# Side-chain changes at the interface of a nanobody and a UPF0102 protein

The starting design is a 124-residue nanobody that sits against a positively charged helical stretch of its target, the UPF0102 protein G0Q06_04285 from Oceanipulchritudo coccoides. All structures and binding effects described here are computed, and only experiments could confirm them.

Target sequence: MGVPEFRQSGGLSAFFTESGWGLMENDRQATGEWGERVAERYLRKREGMRFLERRWIHEHGELDLVMRRETVMVFVEVRVRTGEANALAAYQSIGRHKWRVLRRTALAYLRQCRWRPEAVRFDVVGIRRTGAGKFQDLTHWENVGTFGPRFRF

Starting design: QVQLQESGGGLVQAGGSLRLSCTVSGRIDSDSDIGWFRQAAGKGREFVAAMDLAEDITYHTDSVKGRFTISKDSAKNTMYLQMNSLKPEDTAVYYCAHMRGSNGRLEASNVDNWGQGTQVTVSS

The two are predicted to dock like this:
């Protein structure tokens, strides 16, 4: 039996979901999904971007978010931290191997994509949350990680 | 039918603090943003801070980050803007604003409902 929906007259409304215990996700997967939702909403509302894709997997790589800003396709790597870790740590945790995989995966996405952007870029979004799982802050690094001097698409 | 009523404005010395309140009446979807814009004399209304009620995400314009804090009291249907370390350039009429979550950028043209505004004056 699901929890009924109720509304508060003259105020904010709330819904109770009917998420059953049979739809459980592990903590890492749930954290990743939350981070992607937060990043997508932030980028849409503060940066004026539009959503294209989430969790796009190709062979051994995964793109967290693919967004669009006018004619630019923006690949976004999302990192969630709990506690006092500084914002720079999220960006610095992305090593050279990870960047190589991200670039290769982004190229695969571009080959499949019907839209031909005028430019592509990588962004990183770092999100900090409390131990209780509440949003604290967000840092956005724009146009990081290059495709290299020989990149063509 | 959404109505927004601000309070808490006033005159304060630079470095001081004020807390603005916005009481919300009427029905809003849980996928809504409630927040604050401000309008200095001769200027347009600019975004200050908002809370995304679906995920409790807070947004701040760069000039107030670290100084202003947005919060809510759901039992009282009230949003608060705590303004610390106030500067003369914070002087403006502050408006509570409601925006549907499907709207785009947090900017004045995307606001669905406005409050009446409350004056904040910061003297040097």
């Amino acid at each position: 039996m699901g929890v009924p929906e109720f509304r508060q007259s003259g105020g904010l409304s709330a819904f109770f979901t009917e998420s059953g215990w049979g739809l459980m996700e592990n903590d890492r997967q749930a954290t990743g999904e939350w981070g992607e939702r937060v990043a997508e909403r932030y980028l849409r509302k503060r940066e004026g971007m539009r959503f294209l894709e989430r969790r796009w997997i190709h062979e051994h790589g995964e793109l967290d978010l693919v967004m669009r800003r006018e004619t630019v396709m923006v690949f976004v790597e999302v990192r969630v931290r709990t506690g006092e870790a500084n914002a720079l740590a999220a960006y610095q945790s992305i090593g050279r191997h990870k960047w190589r995989v991200l670039r290769r995966t982004a190229l695969a996405y571009l080959r499949q994509c019907r839209w031909r952007p005028e430019a592509v870029r990588f962004d990183v979004v770092g999100i900090r949350r409390t131990g209780a799982g509440k949003f604290q802050d967000l840092t956005h690094w724009e146009n990081v990680g290059t495709f290299g001097p020989r990149f063509r698409f | 039918q959404v109505q927004l009523q601000e309070s808490g404005g006033g005159l304060v010395q630079a470095g001081g603090s004020l807390r603005l309140s916005c009481t919300v009446s009427g029905r809003i979807d849980s996928d809504s943003d409630i927040g604050w814009f401000r309008q200095a004399a001769g200027k347009g209304r600019e975004f200050v801070a908002a809370m995304d009620l679906a995920e409790d995400i807070t947004y701040h314009t760069d000039s107030v980050k670290g100084r202003f804090t947005i919060s809510k009291d759901s039992a009282k249907n009230t949003m608060y803007l705590q303004m610390n370390s106030l500067k003369p350039e914070d002087t403006a009429v502050y408006y509570c604003a409601h925006m549907r979550g499907s709207n785009g950028r947090l900017e004045a043209s995307n606001v669905d409902n406005w409050g009446q505004g409350t004056q904040v004056t910061v003297s040097s």

Residues are numbered sequentially along each chain, not by an antibody scheme. Acidic side chains in the binder's CDR1 and CDR2 loops form salt bridges: D31 with target R41, D33 with target K45, D52 with both, and E55 with target R37. Binder I57 rests on target V38, R41 and F135, binder Y59 on target Y42, K45 and R46, and framework residue F47 on target R46. From CDR3, G101, R105 and L106 form hydrogen bonds along target R44 to E47.

Each candidate is built from, and compared with, the best design so far, called the reference.

## D31G

The binder with D31G is predicted to bind less avidly than the reference and is set aside. Glycine cannot keep the salt bridge to target R41 and hardly reaches that residue. The binder shifts, bringing its S74 onto target F16 but separating its R105 from target E47. Losing a carboxylate beside an arginine is the simplest explanation, although a more flexible CDR1 may contribute.

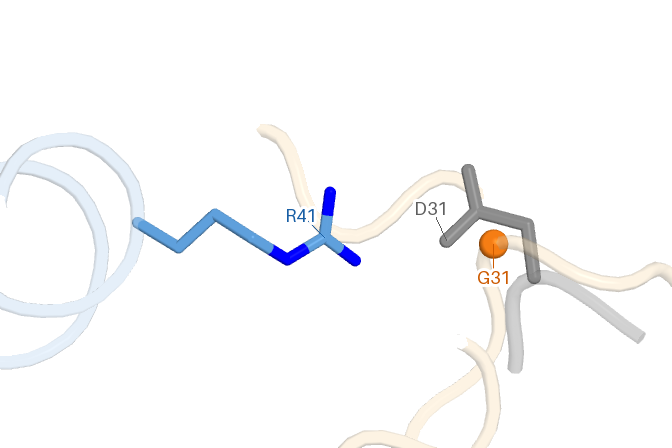
D31G beside target R41, with the old side chain in gray, the new residue in orange and the target in blue. The close-ups each come from a single predicted structure, whose polar contacts are dashed; the text follows the consensus of the predictions, so the two can differ.

## G26N and T58S

This candidate is modelled as neither appreciably stronger nor weaker, so the reference stands. Binder G26 has no consistent target contact, and asparagine there only grazes target F15. At binder position 58, threonine and serine alike brush target F135. The pose adjusts, but both changes lie at the margin of the interface, which may explain the similar result.

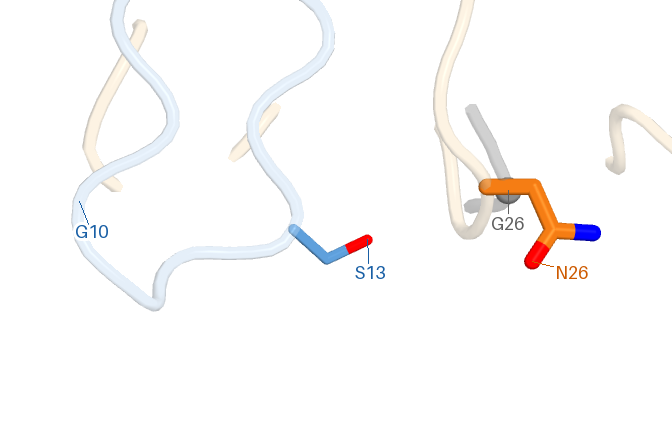
G26N, shown with target G10 and S13.

## Y59W and R105G

Versus the reference, this pair is predicted to bind far worse and is dropped. No reliable pose emerges, so only the former contacts can be read. Tryptophan may be too bulky for the tyrosine's place against target Y42, K45 and R46, while glycine removes a side chain that hydrogen-bonds to the backbone of target R46 and E47. Either change could be responsible.

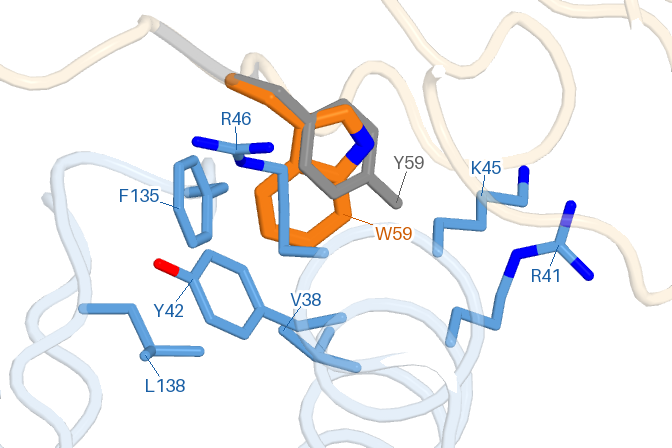
Y59W laid onto the reference pose, among target V38, R41, Y42, K45, R46 and F135.

## I57A

If the binder takes on I57A, its engagement with the target will likely be severely impaired, so isoleucine stays. In the reference, this CDR2 side chain lies against target V38, R41 and F135, whereas the alanine candidate cannot be placed with confidence. Because the change is made alone, it suggests that filling this largely nonpolar patch helps anchor the whole interface.

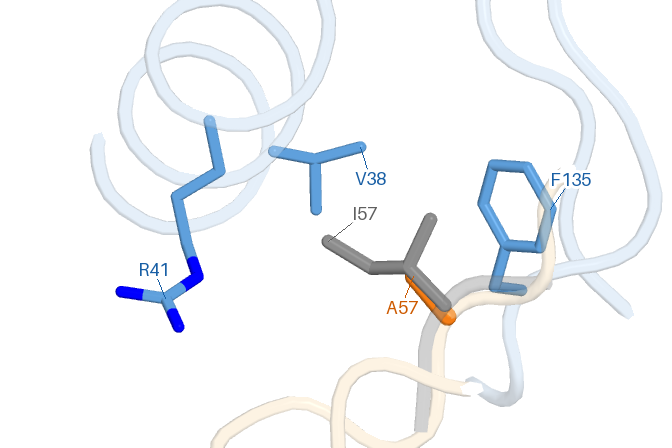
I57A laid onto the reference pose, with target V38, R41 and F135.

## G104D and L106F

With these CDR3 changes, predicted affinity decreases relative to the reference, and neither is kept. Binder F106 still lies on target K45 but lacks the backbone hydrogen bond that leucine makes there. Binder D104 skirts target R44, K45 and R46 without forming a salt bridge. Around target R46, the binder gains a salt bridge from D62 and loses contacts from F47 and R105. The pair may disturb how the loop sits at the end of the helix.

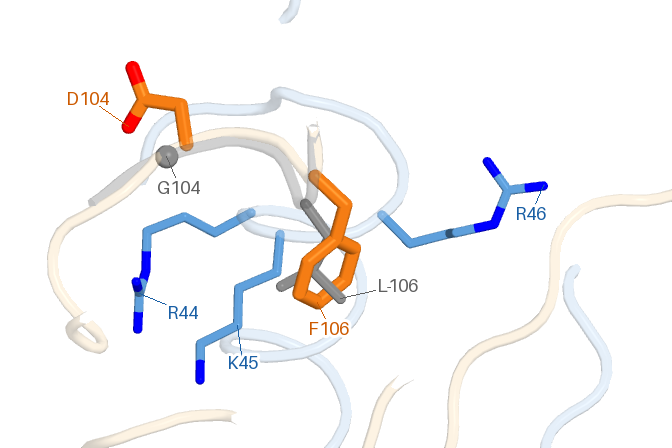
L106F and G104D beside target R44, K45 and R46.

## E55Y and G104S

The binder with E55Y and G104S is expected to bind more avidly than the reference and takes its place. Binder position 55 trades a salt bridge with target R37 for broad packing against target W34, R37, V38 and R41. An aromatic ring can cover nonpolar residues and also lie along arginine side chains, which plausibly suits this surface. Binder S104, like the glycine before it, makes only glancing contact, and binder R105 loses its hydrogen bonds to target R46 and E47 as the pose moves. The tyrosine has the more conspicuous new contacts, but the effects of the two changes are not separated.

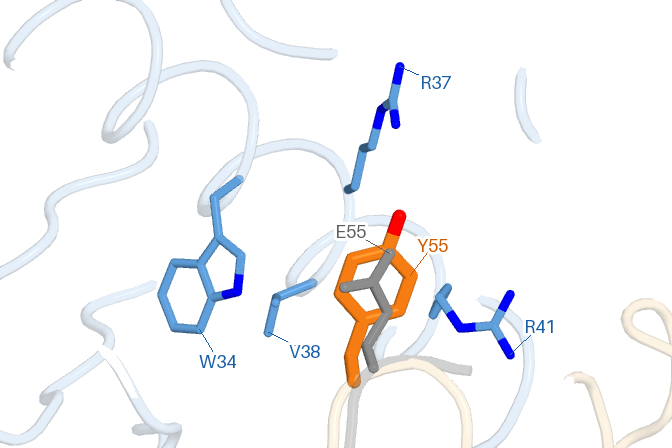
E55Y with target W34, R37, V38 and R41.

## D56G and Y59F

This candidate is computed to be the stronger binder and becomes the reference. Binder F59 keeps the tyrosine's packing on target Y42, K45 and R46, so the hydroxyl appears dispensable. Binder position 56 gives up a salt bridge to target K134, leaving a glycine that just brushes target F135. The contacts do not explain the gain. Glycine might let CDR2 settle more comfortably, or phenylalanine might be easier to bury.

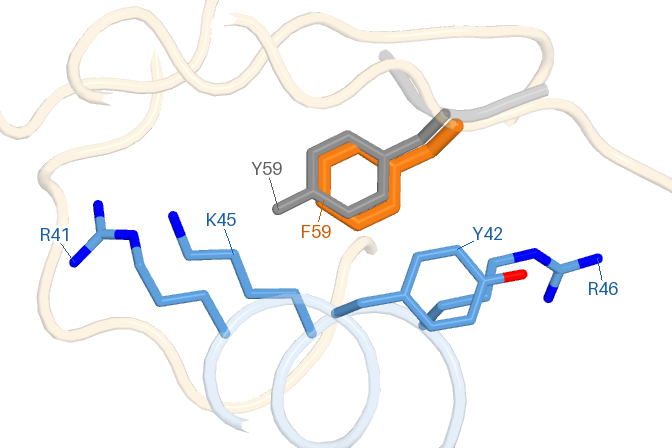
Y59F with target R41, Y42, K45 and R46.

## D52T and T58I

Against the reference, this pair is predicted to bind much worse and is discarded. Binder D52 bridges target R41 and K45, whereas threonine, uncharged, holds no consistent contact. Binder I58 stays peripheral, near target F135. In the shifted pose, target K45 gains hydrogen bonds from binder R100 and N103 but loses the packing of binder D33 and a backbone hydrogen bond that binder S104 makes in the reference. Loss of the central charge is a plausible cause, though a cost from T58I cannot be excluded.

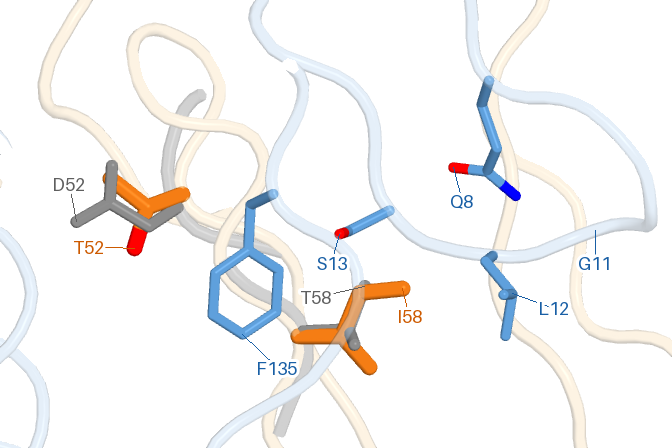
D52T and T58I, with the reference binder laid onto the new pose, near target Q8, G11, L12, S13 and F135.

## D31Q and I57G

With D31Q and I57G, engagement is expected to be greatly impaired, and the reference is retained. The candidate has no dependable pose. Glutamine removes a charge that pairs with target R41, and glycine removes the side chain covering target V38, R41 and F135. Their shares are unknown, but the result agrees with the earlier single changes at both positions.

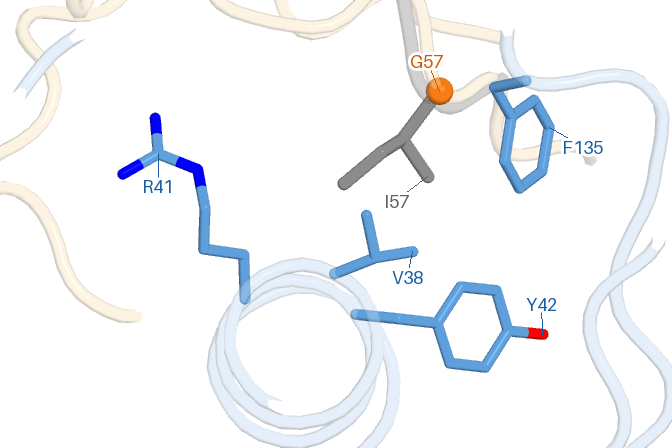
I57G laid onto the reference pose, with target V38, R41, Y42 and F135.

## S30L and L106W

Predicted affinity falls sharply for this candidate, which is not carried forward. Binder L30 reaches target L23, where serine has no steady partner, and the shifted binder also settles against target W21. However, binder W106 scarcely meets target K45, losing the leucine's packing and backbone hydrogen bond, and binder H60 loses its hydrogen bond to target R46. As with L106F, an aromatic residue here accompanies a loosened hold on the helix end, although neither is tested alone.

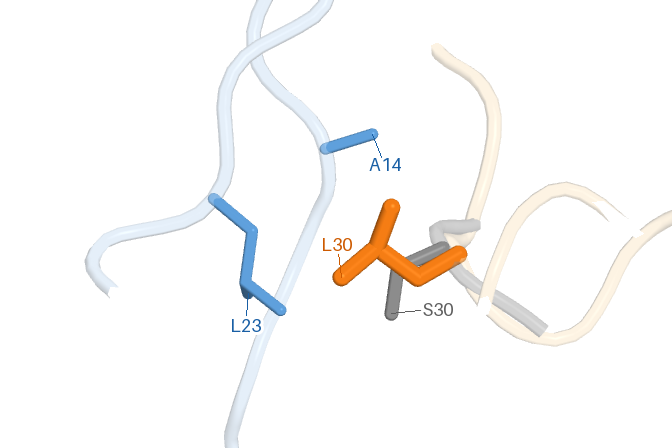
S30L, with the reference binder laid onto the new pose, near target A14 and L23.

## D52Q and N103Y

The binder with D52Q and N103Y is predicted to bind far less avidly, leaving the reference unchanged. No trustworthy pose is available. Glutamine can form hydrogen bonds but cannot replace the aspartate's salt bridges to target R41 and K45. Binder N103 has a backbone hydrogen bond to target R44, whose fate is unknown. The result resembles that of the other candidate lacking D52, but by itself does not tell the two changes apart.

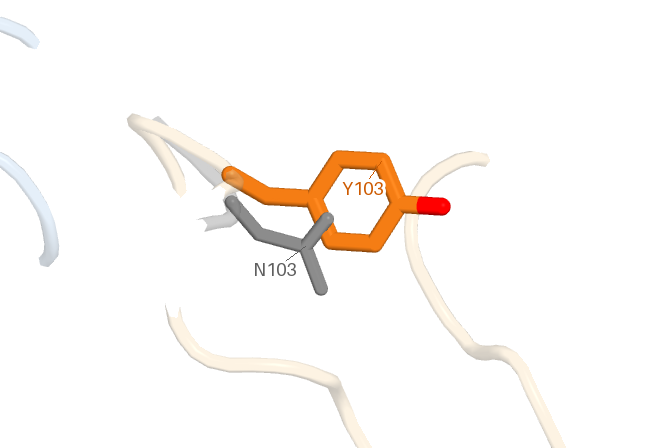
N103Y laid onto the reference pose, with no target residue close enough to draw.

## N103R and R105D

This candidate is modelled as the weaker binder and is set aside. Binder R103 preserves the backbone hydrogen bond to target R44. Binder position 105 no longer rests on target G48, and its aspartate only grazes target K45. The neighbouring binder residues S104 and L106 both lose their backbone hydrogen bonds to that lysine, suggesting a displaced CDR3. An added acid does not necessarily find a partner, even on a basic surface.

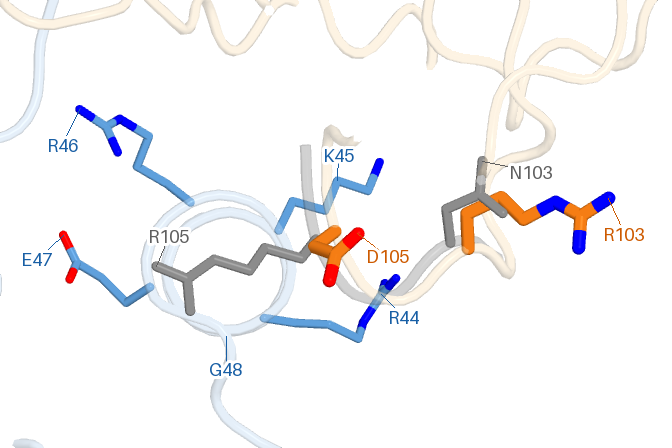
R105D and N103R alongside target R44 to G48.

## T58S

Versus the reference, T58S alone is predicted to bind worse, so threonine stays. Threonine lightly touches target Y42 and F135, and serine is similarly marginal near target F135 and Q136. The shifted binder even gains contacts with target W21 and Q29, so the contacts do not account for the decline. The same change makes little difference alongside G26N in the starting design, and its effect may depend on the surrounding sequence.

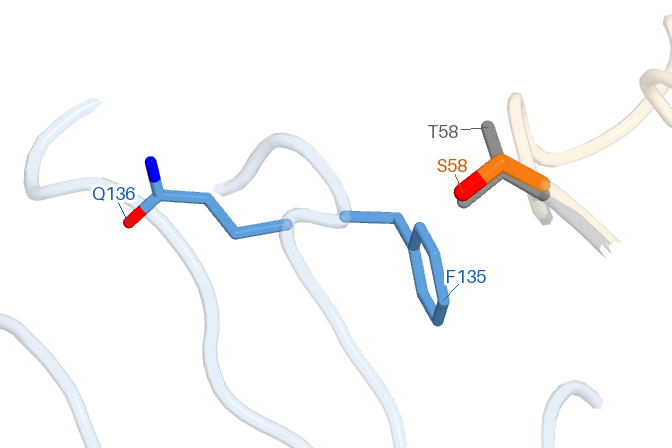
T58S, with the reference binder laid onto the new pose, near target F135 and Q136.

## S30K

If the binder takes on S30K, its predicted engagement is roughly preserved, and the reference stands. Unlike serine, the long lysine reaches from CDR1 to target S19 as the pose adjusts. This contact, away from the central helix, seems to offer little net benefit.

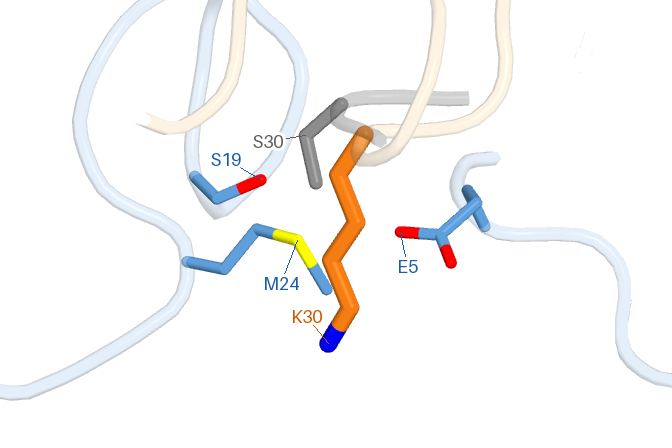
S30K, with the reference binder laid onto the new pose, near target E5, S19 and M24.

## S104A

With S104A, computed affinity about matches the reference, and the change is not adopted. Alanine makes the same backbone-to-backbone hydrogen bond with target K45 as serine. That bond needs no side-chain hydroxyl, which probably explains why either small residue serves.

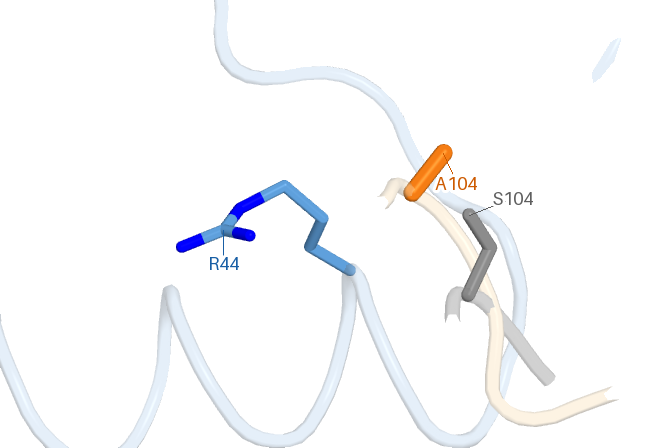
S104A beside target R44.

## N103Y

The binder with N103Y alone is expected to bind more avidly than the reference, and the change is kept. Tyrosine retains the backbone hydrogen bond to target R44 and adds packing on target K45, plausibly by laying its ring along the lysine's hydrocarbon chain. This apparently outweighs the loss of the hydrogen bond between binder S104 and target K45. The result also points to D52Q as the likely liability in the earlier pair.

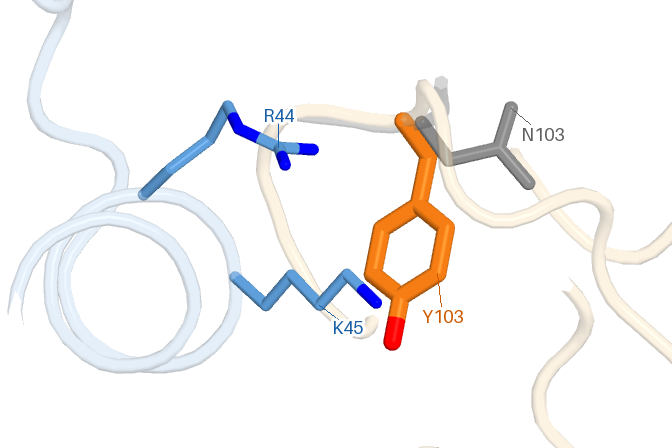
N103Y, with the previous binder laid onto the new pose, beside target R44 and K45.

## The design with E55Y, D56G, Y59F, N103Y and G104S

This last candidate is the best overall. It is predicted to bind far better than the starting design, and its interface is modelled with confidence.

Final design: QVQLQESGGGLVQAGGSLRLSCTVSGRIDSDSDIGWFRQAAGKGREFVAAMDLAYGITFHTDSVKGRFTISKDSAKNTMYLQMNSLKPEDTAVYYCAHMRGSYSRLEASNVDNWGQGTQVTVSS

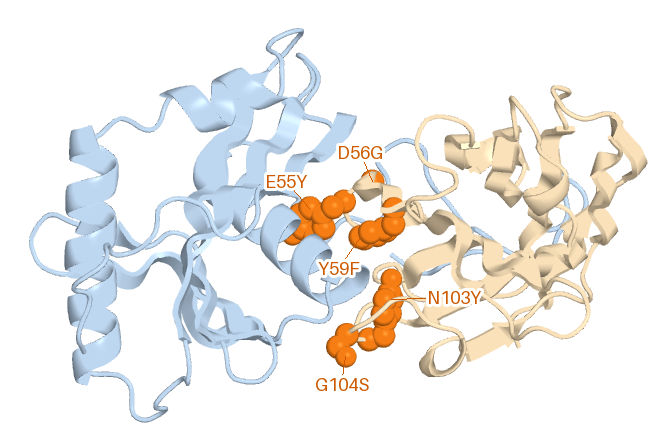
The whole final complex, with the target in pale blue, the binder in pale orange and the side chains that differ from the start as orange spheres.

The predictions favor a binder that meets target R41 and K45 with well-placed acids and surrounds them with nonpolar packing. Binder D31 and D52 appear important for the charge pairing, and D33 joins them, though it is never varied. In CDR2, the favored arrangement has a bulky aliphatic residue at 57 against target V38 and F135, with tyrosine at 55, glycine at 56 and phenylalanine at 59, these last three each introduced as part of a pair. In CDR3, it has tyrosine at 103, a small residue at 104 and leucine at 106, with backbone hydrogen bonds to target R44 and K45.

The predictions argue against shortening binder I57, removing the charge at 31 or 52, or placing serine at 58 in the remodelled CDR2. On the weaker evidence of paired changes, they also disfavor tryptophan at 59, aromatic residues at 106 and acids at 104 or 105. New contacts at the periphery do not appear to make up for a weakened hold on the central helix.